User: A phenylalanine sits among leucines and lysines on the strands of my target, a cupin domain-containing protein from Balneolaceae. How does my nanobody meet that site?

Target: MTVKEIKKQLESSKNPVAKAFHIGDHFKVLLFGFKKGMKLEDHKAHHPTKLLVIEGDVIYHQNKKDIRLKQHDEVDIPAEVAHSVGALEDSMILLTQG

Starting nanobody: EVKLVESGGGLVQPGGSLRLSCAASGGDFEVYDMGWYRQTPGKQRDLVADINFLDGTKYGDSVKGRFTISRDNTKNTVYLQMNSLKPEDTAVYYCARRRFGQPPKEDDEDDYWGQGTQVTVSS

Computed backbone of the complex, before any changes:
Amino acid sequence: MTVKEIKKQLESSKNPVAKAFHIGDHFKVLLFGFKKGMKLEDHKAHHPTKLLVIEGDVIYHQNKKDIRLKQHDEVDIPAEVAHSVGALEDSMILLTQG
Amino acid sequence: EVKLVESGGGLVQPGGSLRLSCAASGGDFEVYDMGWYRQTPGKQRDLVADINFLDGTKYGDSVKGRFTISRDNTKNTVYLQMNSLKPEDTAVYYCARRRFGQPPKEDDEDDYWGQGTQVTVSS
């Protein structure tokens, strides 16, 4: 129960909580949970990645641009480009890479 | 419990190559940042290479172009391929597991460190 486990761990976490949703030989799917104000700091993905907001409200930052993403919004994250994510509300996002 | 076991260190001549391995045990290997750090006596640990939860990489300036970090999620193992080794690369090399999303320079109580493996580059 990946989403339920993330929400439970968030009750006592100072940081975003991540779990592998599904990992294959050529892809990975991760879930990240956030409380309001939590961030994933600048980092790069090695492969093209897609972010889907399952719940909540996040700011996606890339190349000095901010894009607000609400529930069910999505963004394509190009490989090797620095980006960050900040939660405006309690949020859950799905990241797919492959 | 999380354990990190390094291997692959040893003595090598300048210009040689080594491959370090770090086997991780414990859950959720694929959602953490893994890294290699090195330390010489009397100095602080320096970042050598880092591979994040989305497999993005960072390298210390002195090793860029010579070292390559990679990970194999099916074996819970991270590797450091070290090419064109120089005497100044001599150090104890440590594997670390770090929580993703941390501010760059803050230690976290959830960080885990291996015991270290000696790399010596000498004629």
């Amino acid at each position: 129960m990946t989403v339920k486990e993330i929400k439970k761990q968030l009750e006592s976490s100072k940081n975003p909580v991540a779990k592998a949703f599904h990992i294959g030989d050529h892809f990975k799917v991760l879930l990240f949970g956030f409380k309001k104000g939590m961030k994933l700091e600048d980092h790069k993905a090695h492969h093209p990645t897609k972010l889907l907001v399952i719940e909540g409200d996040v700011i996606y930052h890339q190349n000095k641009k901010d894009i607000r993403l609400k529930q069910h919004d999505e963004v394509d994250i190009p490989a090797e480009v620095a980006h960050s994510v900040g939660a405006l509300e309690d949020s859950m996002i799905l990241l797919t890479q492959g | 419990e999380v354990k990190l076991v390094e291997s692959g260190g040893g003595l090598v001549q300048p210009g040689g190559s080594l491959r370090l391995s770090c086997a991780a045990s414990g859950g959720d290997f694929e959602v953490y940042d893994m890294g290699w750090y090195r330390q010489t006596p009397g100095k602080q640990r320096d970042l050598v290479a880092d591979i994040n939860f989305l497999d993005g990489t960072k390298y210390g300036d002195s090793v860029k172009g010579r070292f390559t970090i990679s990970r194999d999620n099916t074996k819970n193992t991270v590797y450091l391929q070290m090419n064109s080794l120089k005497p100044e690369d001599t150090a104890v090399y440590y594997c670390a597991r770090r929580r993703f999303g941390q501010p760059p320079k803050e230690d976290d109580e959830d960080d885990y460190w291996g015991q270290g493996t000696q790399v010596t580059v000498s004629s």

Advisor: That residue, target Phe32, meets nanobody Phe53 in CDR2 and Phe100 in CDR3, while CDR1 lies along target Ala18 to Ile23. Numbering is sequential along each chain, and residues are the nanobody's unless marked as the target's. Every structure, and every verdict on binding, is computed rather than measured. Each candidate builds on the incumbent, the best design so far, and only improvements carry forward.

User: Quick sanity check on L54V+G101I: gain, loss, or wash?

Advisor: A large predicted loss, with no reliable pose. Leu54 in CDR2 rests against target Ala45 and Gln97, while Gly101 in CDR3 skims target Lys39 to Glu41. Branching near the backbone may fit poorly at either position.

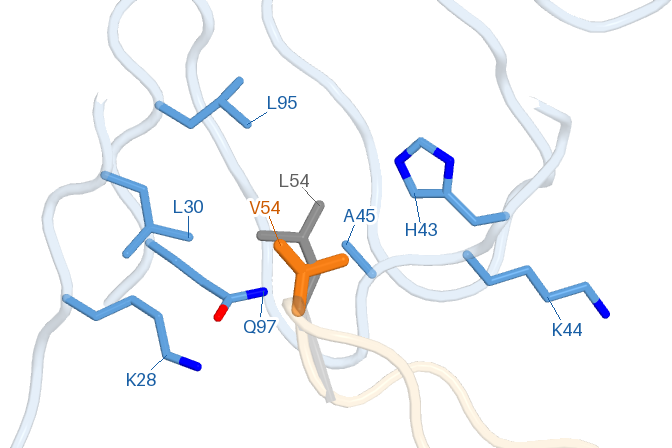
L54V overlaid on the earlier pose, with the old side chain gray, the new one orange and target residues, including Ala45 and Gln97, blue. Only one of the repeated predictions is pictured each time, with dashes for its possible hydrogen bonds; the text follows the consensus of the predictions, so the two can differ.

User: Should F53L+D108T be considered a gain-of-binding candidate?

Advisor: No, predicted binding is about level. Leu53 keeps the backbone hydrogen bond to target Lys28 and contact with target Phe32, trading target His43 for Leu30, so another sizeable hydrophobe seems acceptable. In CDR3, Thr108 gives up a faint contact with target Asn15.

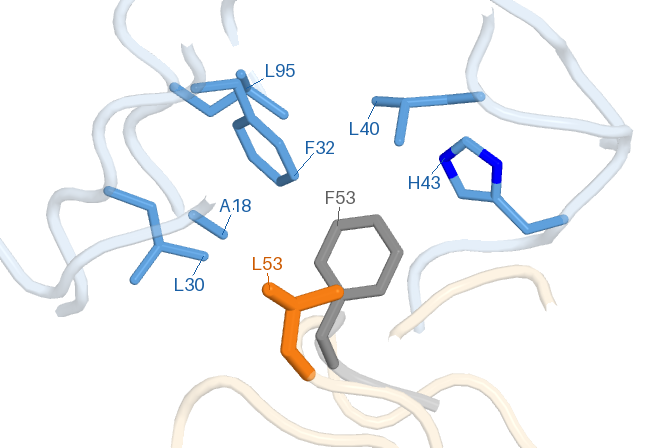
F53L beside target Leu30, Phe32 and His43.

User: Should G56A+Q102M go into affinity maturation?

Advisor: There is no need; modelled binding seems unaffected. Glycine at CDR2 position 56 only grazes the target, and alanine adds packing against target Lys44 and Ala45 without evident benefit. Met102 in CDR3, like glutamine, just brushes target Glu41.

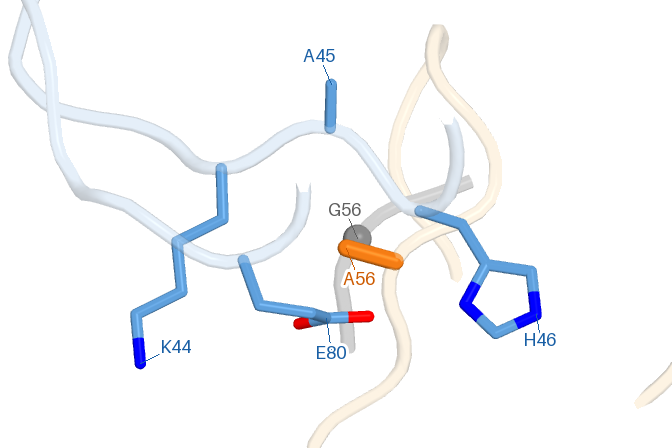
G56A near target Lys44, Ala45, His46 and Glu80.

User: Does G56S+F100I show enhanced affinity over the incumbent?

Advisor: Yes, predicted affinity is enhanced, and both substitutions carry forward. Ser56 packs as alanine does and also hydrogen-bonds to target Glu80. Ile100 keeps target Ala18, Phe32 and Leu40 but releases Pro16 and Val17. The new hydroxyl is a plausible cause, though neither substitution is tested alone.

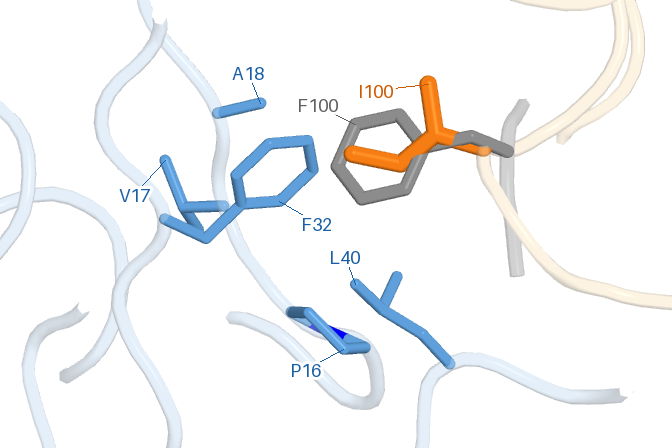
F100I among target Ala18, Phe32 and Leu40.

User: Is T57K+I100P a gain, a loss, or a wash?

Advisor: A predicted gain, making this the incumbent. Position 57 in CDR2 has no lasting target contact before or after, and Pro100 retains only target Phe32. The contacts don't explain the gain; proline might stiffen CDR3 in a useful shape.

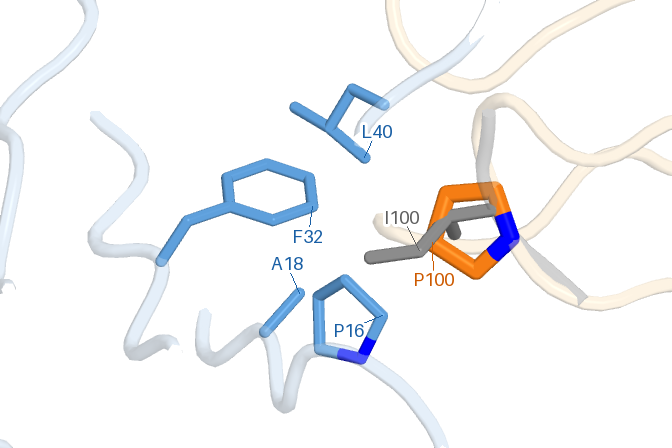
I100P beside target Ala18, Phe32 and Leu40.

User: Does L54Y+D55T count as a gain-of-binding candidate?

Advisor: No, it is predicted to lose heavily, and no trustworthy pose emerges. Leu54's backbone hydrogen-bonds to target His46 and Gln97, and neighbouring Asp55 forms a salt bridge with target Lys28. Tyrosine may crowd that arrangement, while threonine lacks the charge.

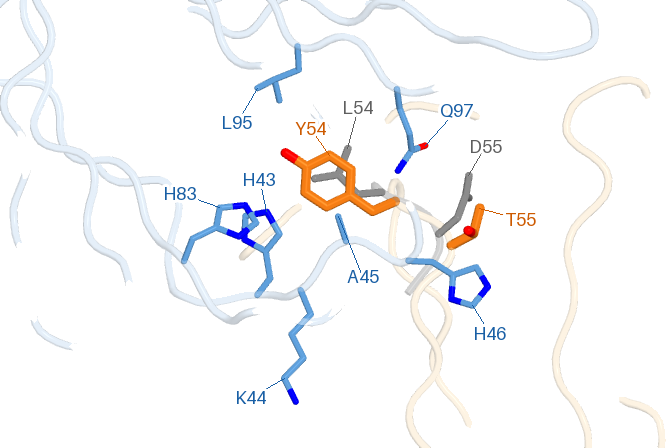
L54Y+D55T near target Ala45, His46 and Gln97.

User: Does V31P+F53P belong in the maturation round?

Advisor: No; it seems to undermine modelled binding severely. Pro31 in CDR1 loses valine's contact with target Ala20. Pro53 keeps its backbone bond but no longer reaches target Phe32 or His43, and the bond from Ser56 to target Glu80 also disappears. The prolines probably distort the loops as well as thinning the packing.

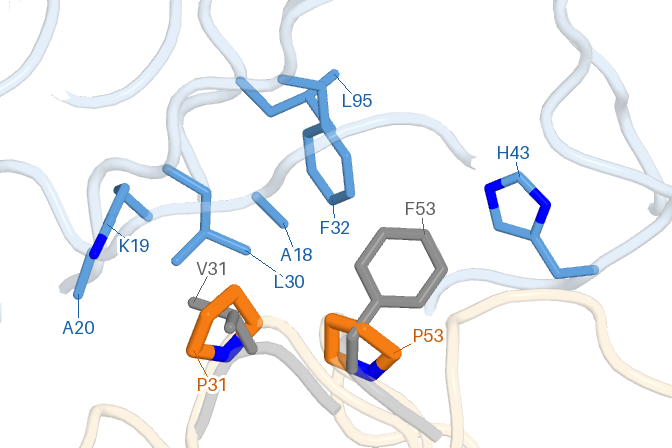
V31P+F53P with target Ala20, Phe32 and His43.

User: Is affinity enhanced with L54F+D55F?

Advisor: No, predicted affinity is sharply diminished, without a dependable pose. Aromatic rings replace both the leucine against target Ala45 and the charge facing target Lys28. Excess bulk, the missing salt bridge or both could be responsible.

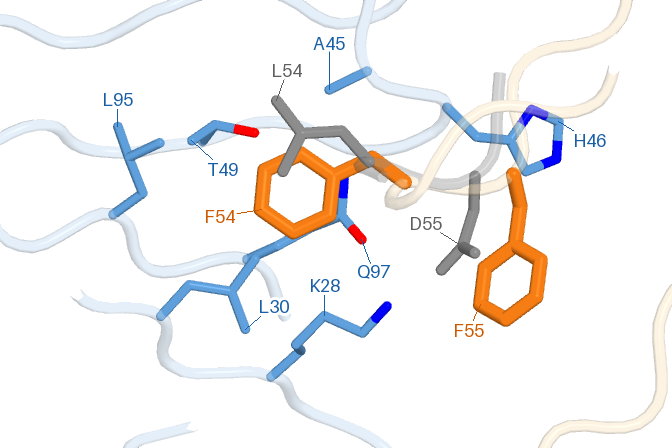
L54F+D55F near target Lys28, Ala45 and Gln97.

User: Quick check on Q102R+E109P: gain, loss, or wash?

Advisor: A computed wash, so the incumbent stays. In that design Gln102 hydrogen-bonds to the backbone of target Lys39; arginine drops this bond, suggesting it is dispensable. Position 109, also in CDR3, has no steady partner on the target either way.

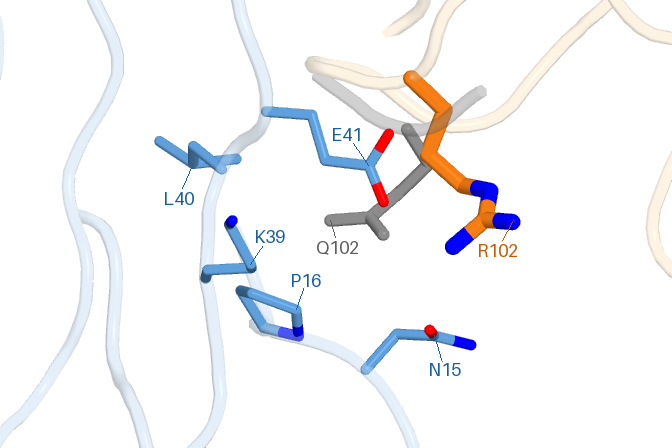
Q102R near target Lys39, Leu40 and Glu41.

User: Should Q102R+P103K be considered a gain-of-binding candidate?

Advisor: Yes, it is predicted to gain binding and becomes the incumbent. Arg102 exchanges the bond to target Lys39 for a light touch on target Glu41, against which Lys103 packs as proline does. Positive charge near that glutamate may help, though no salt bridge appears. The previous candidate hints that Lys103 matters, alone or together with arginine.

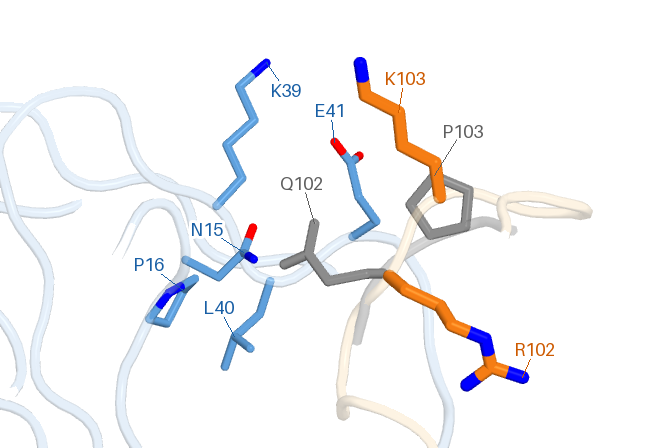
Q102R+P103K beside target Lys39, Leu40 and Glu41.

User: Should V31W+L54Y go into affinity maturation?

Advisor: No; expected binding falls steeply, and the nanobody has no convincing placement. Val31 lies against target Ala18, Lys19 and Ala20, and Leu54 against target Ala45 and Gln97. Either spot may lack room for a large ring.

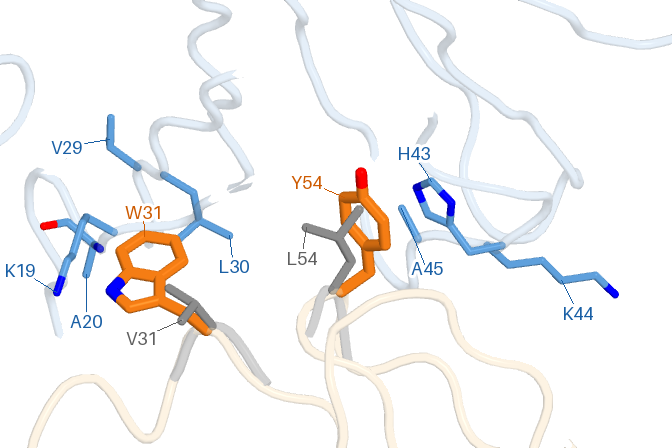
V31W+L54Y overlaid on the earlier pose, near target Lys19, Ala20 and Ala45.

User: Does N52G+D55R improve on the incumbent's affinity?

Advisor: No, predicted affinity is greatly diminished, and the pose is uncertain. Asn52 in CDR2 hydrogen-bonds to the backbone of target Lys44, and glycine removes that side chain. Arg55 puts a positive charge where aspartate pairs with target Lys28, which may cause repulsion.

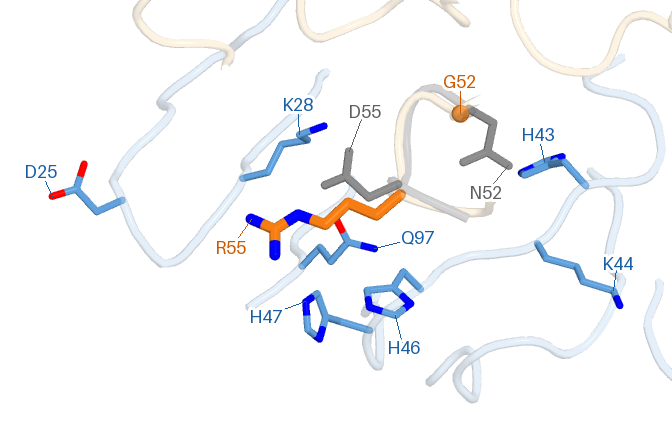
N52G+D55R overlaid on the earlier pose, near target Lys28 and Lys44.

User: Gain, loss, or wash for D28Y+F53G?

Advisor: A large computed loss, with no credible pose. Tyrosine removes the CDR1 charge that pairs with target Lys19, and glycine removes the ring against target Phe32 and His43. Either change might unseat the nanobody.

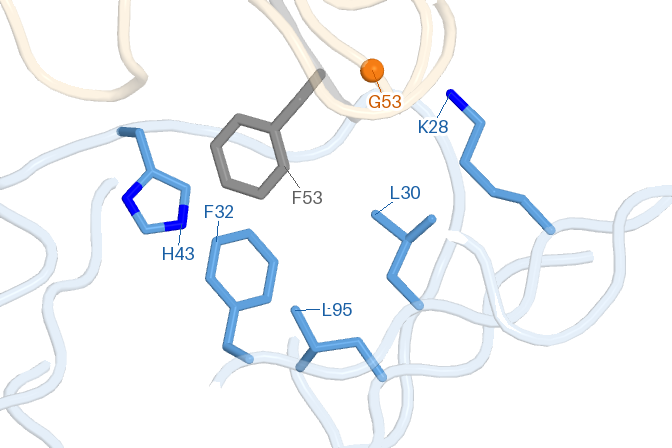
F53G overlaid on the earlier pose, beside target Phe32 and His43.

User: Is E30R+D55Y a gain-of-binding candidate?

Advisor: No, it loses binding in the prediction. Arg30 in CDR1 keeps target Ile23, leaves target Ala20 and gains a backbone hydrogen bond to target Lys28. Tyr55 lies against target Lys28 and His46 without a salt bridge, and Asp28's bridge to target Lys19 also goes. The new contacts apparently cannot repay the lost charge pairs.

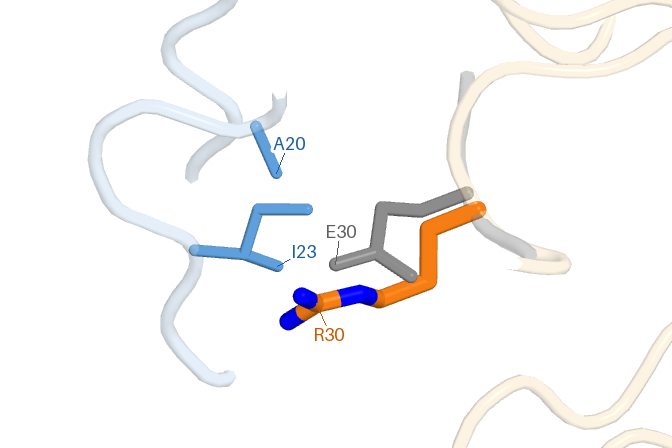
E30R beside target Ala20 and Ile23.

User: Should F53D+L54T enter the maturation round?

Advisor: No; it seems to damage modelled binding badly, leaving no reliable pose. Aspartate brings charge to the position facing target Phe32, and threonine offers less hydrophobic surface than leucine toward target Ala45. This patch probably disfavors polar side chains.

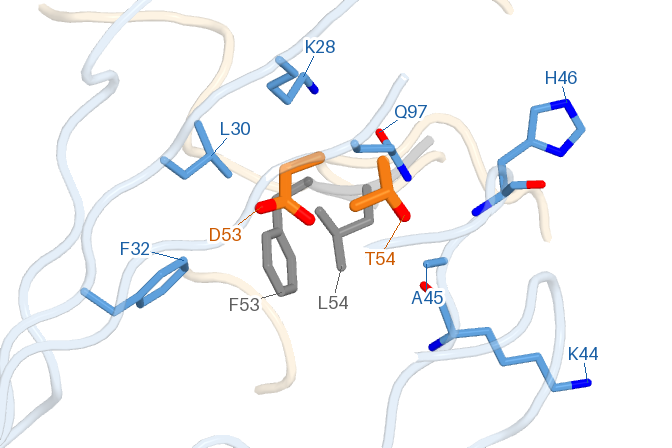
F53D+L54T overlaid on the earlier pose, near target Phe32, Ala45 and Gln97.

User: Does D55Y+S56F show enhanced affinity?

Advisor: No, computed affinity is much diminished. Tyr55 still touches target Lys28, and Phe56 touches target Lys44, Ala45 and Glu80, but the salt bridge and hydrogen bond are gone. Val31 also loses target Ala20. Packing seems a poor replacement for those polar interactions.

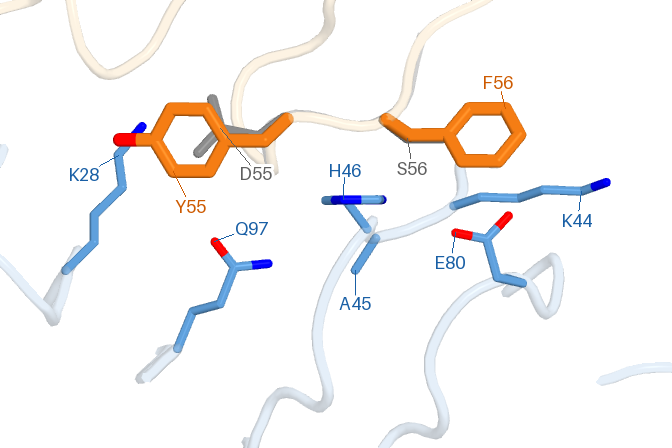
D55Y+S56F with target Lys28, Lys44 and Glu80.

User: Quick sanity check on S56G+D108G: gain, loss, or wash?

Advisor: A large predicted loss. Gly56 gives up the bond to target Glu80 and the packing against target Lys44 and Ala45, while Gly108 loses a glancing contact with target Asn15. The earlier neutral result involving D108T points toward serine's removal, though glycine could also loosen CDR3.

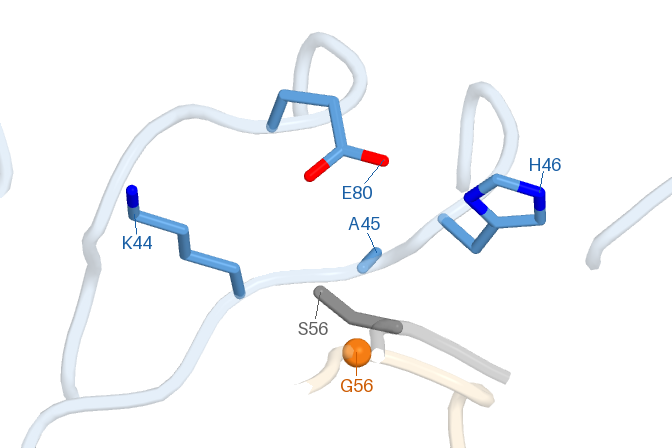
S56G near target Lys44, Ala45 and Glu80.

User: Which design comes out best overall?

Advisor: The one carrying G56S+T57K+F100P+Q102R+P103K. It is predicted to bind far better than the start, with moderate confidence in its interface.

Final nanobody: EVKLVESGGGLVQPGGSLRLSCAASGGDFEVYDMGWYRQTPGKQRDLVADINFLDSKKYGDSVKGRFTISRDNTKNTVYLQMNSLKPEDTAVYYCARRRPGRKPKEDDEDDYWGQGTQVTVSS

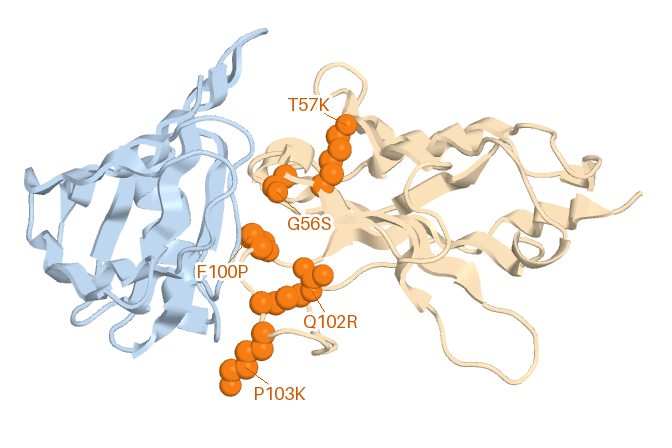
The final complex, with the target pale blue, the nanobody pale orange and side chains that differ from the start as orange spheres.

User: What does this target want from a binder?

Advisor: The predictions favor an interface centred on CDR2, although paired substitutions make each position's role an inference. They favor phenylalanine or leucine at 53 against target Phe32, leucine at 54 against target Ala45 and Gln97, aspartate at 55 for target Lys28, and a small hydrogen-bonding serine at 56 for target Glu80. Asn52 holds the backbone of target Lys44.

Around that core, they favor keeping CDR1's acidic Asp28 and Glu30 and compact Val31. In CDR3, proline suffices at 100, and basic residues appear welcome near target Glu41. They argue against aromatic bulk at 54 to 56, removing or reversing the charge at 55, and glycine, proline or aspartate at 53. Every candidate that replaces Leu54, whether with something smaller or larger, is predicted to bind far worse.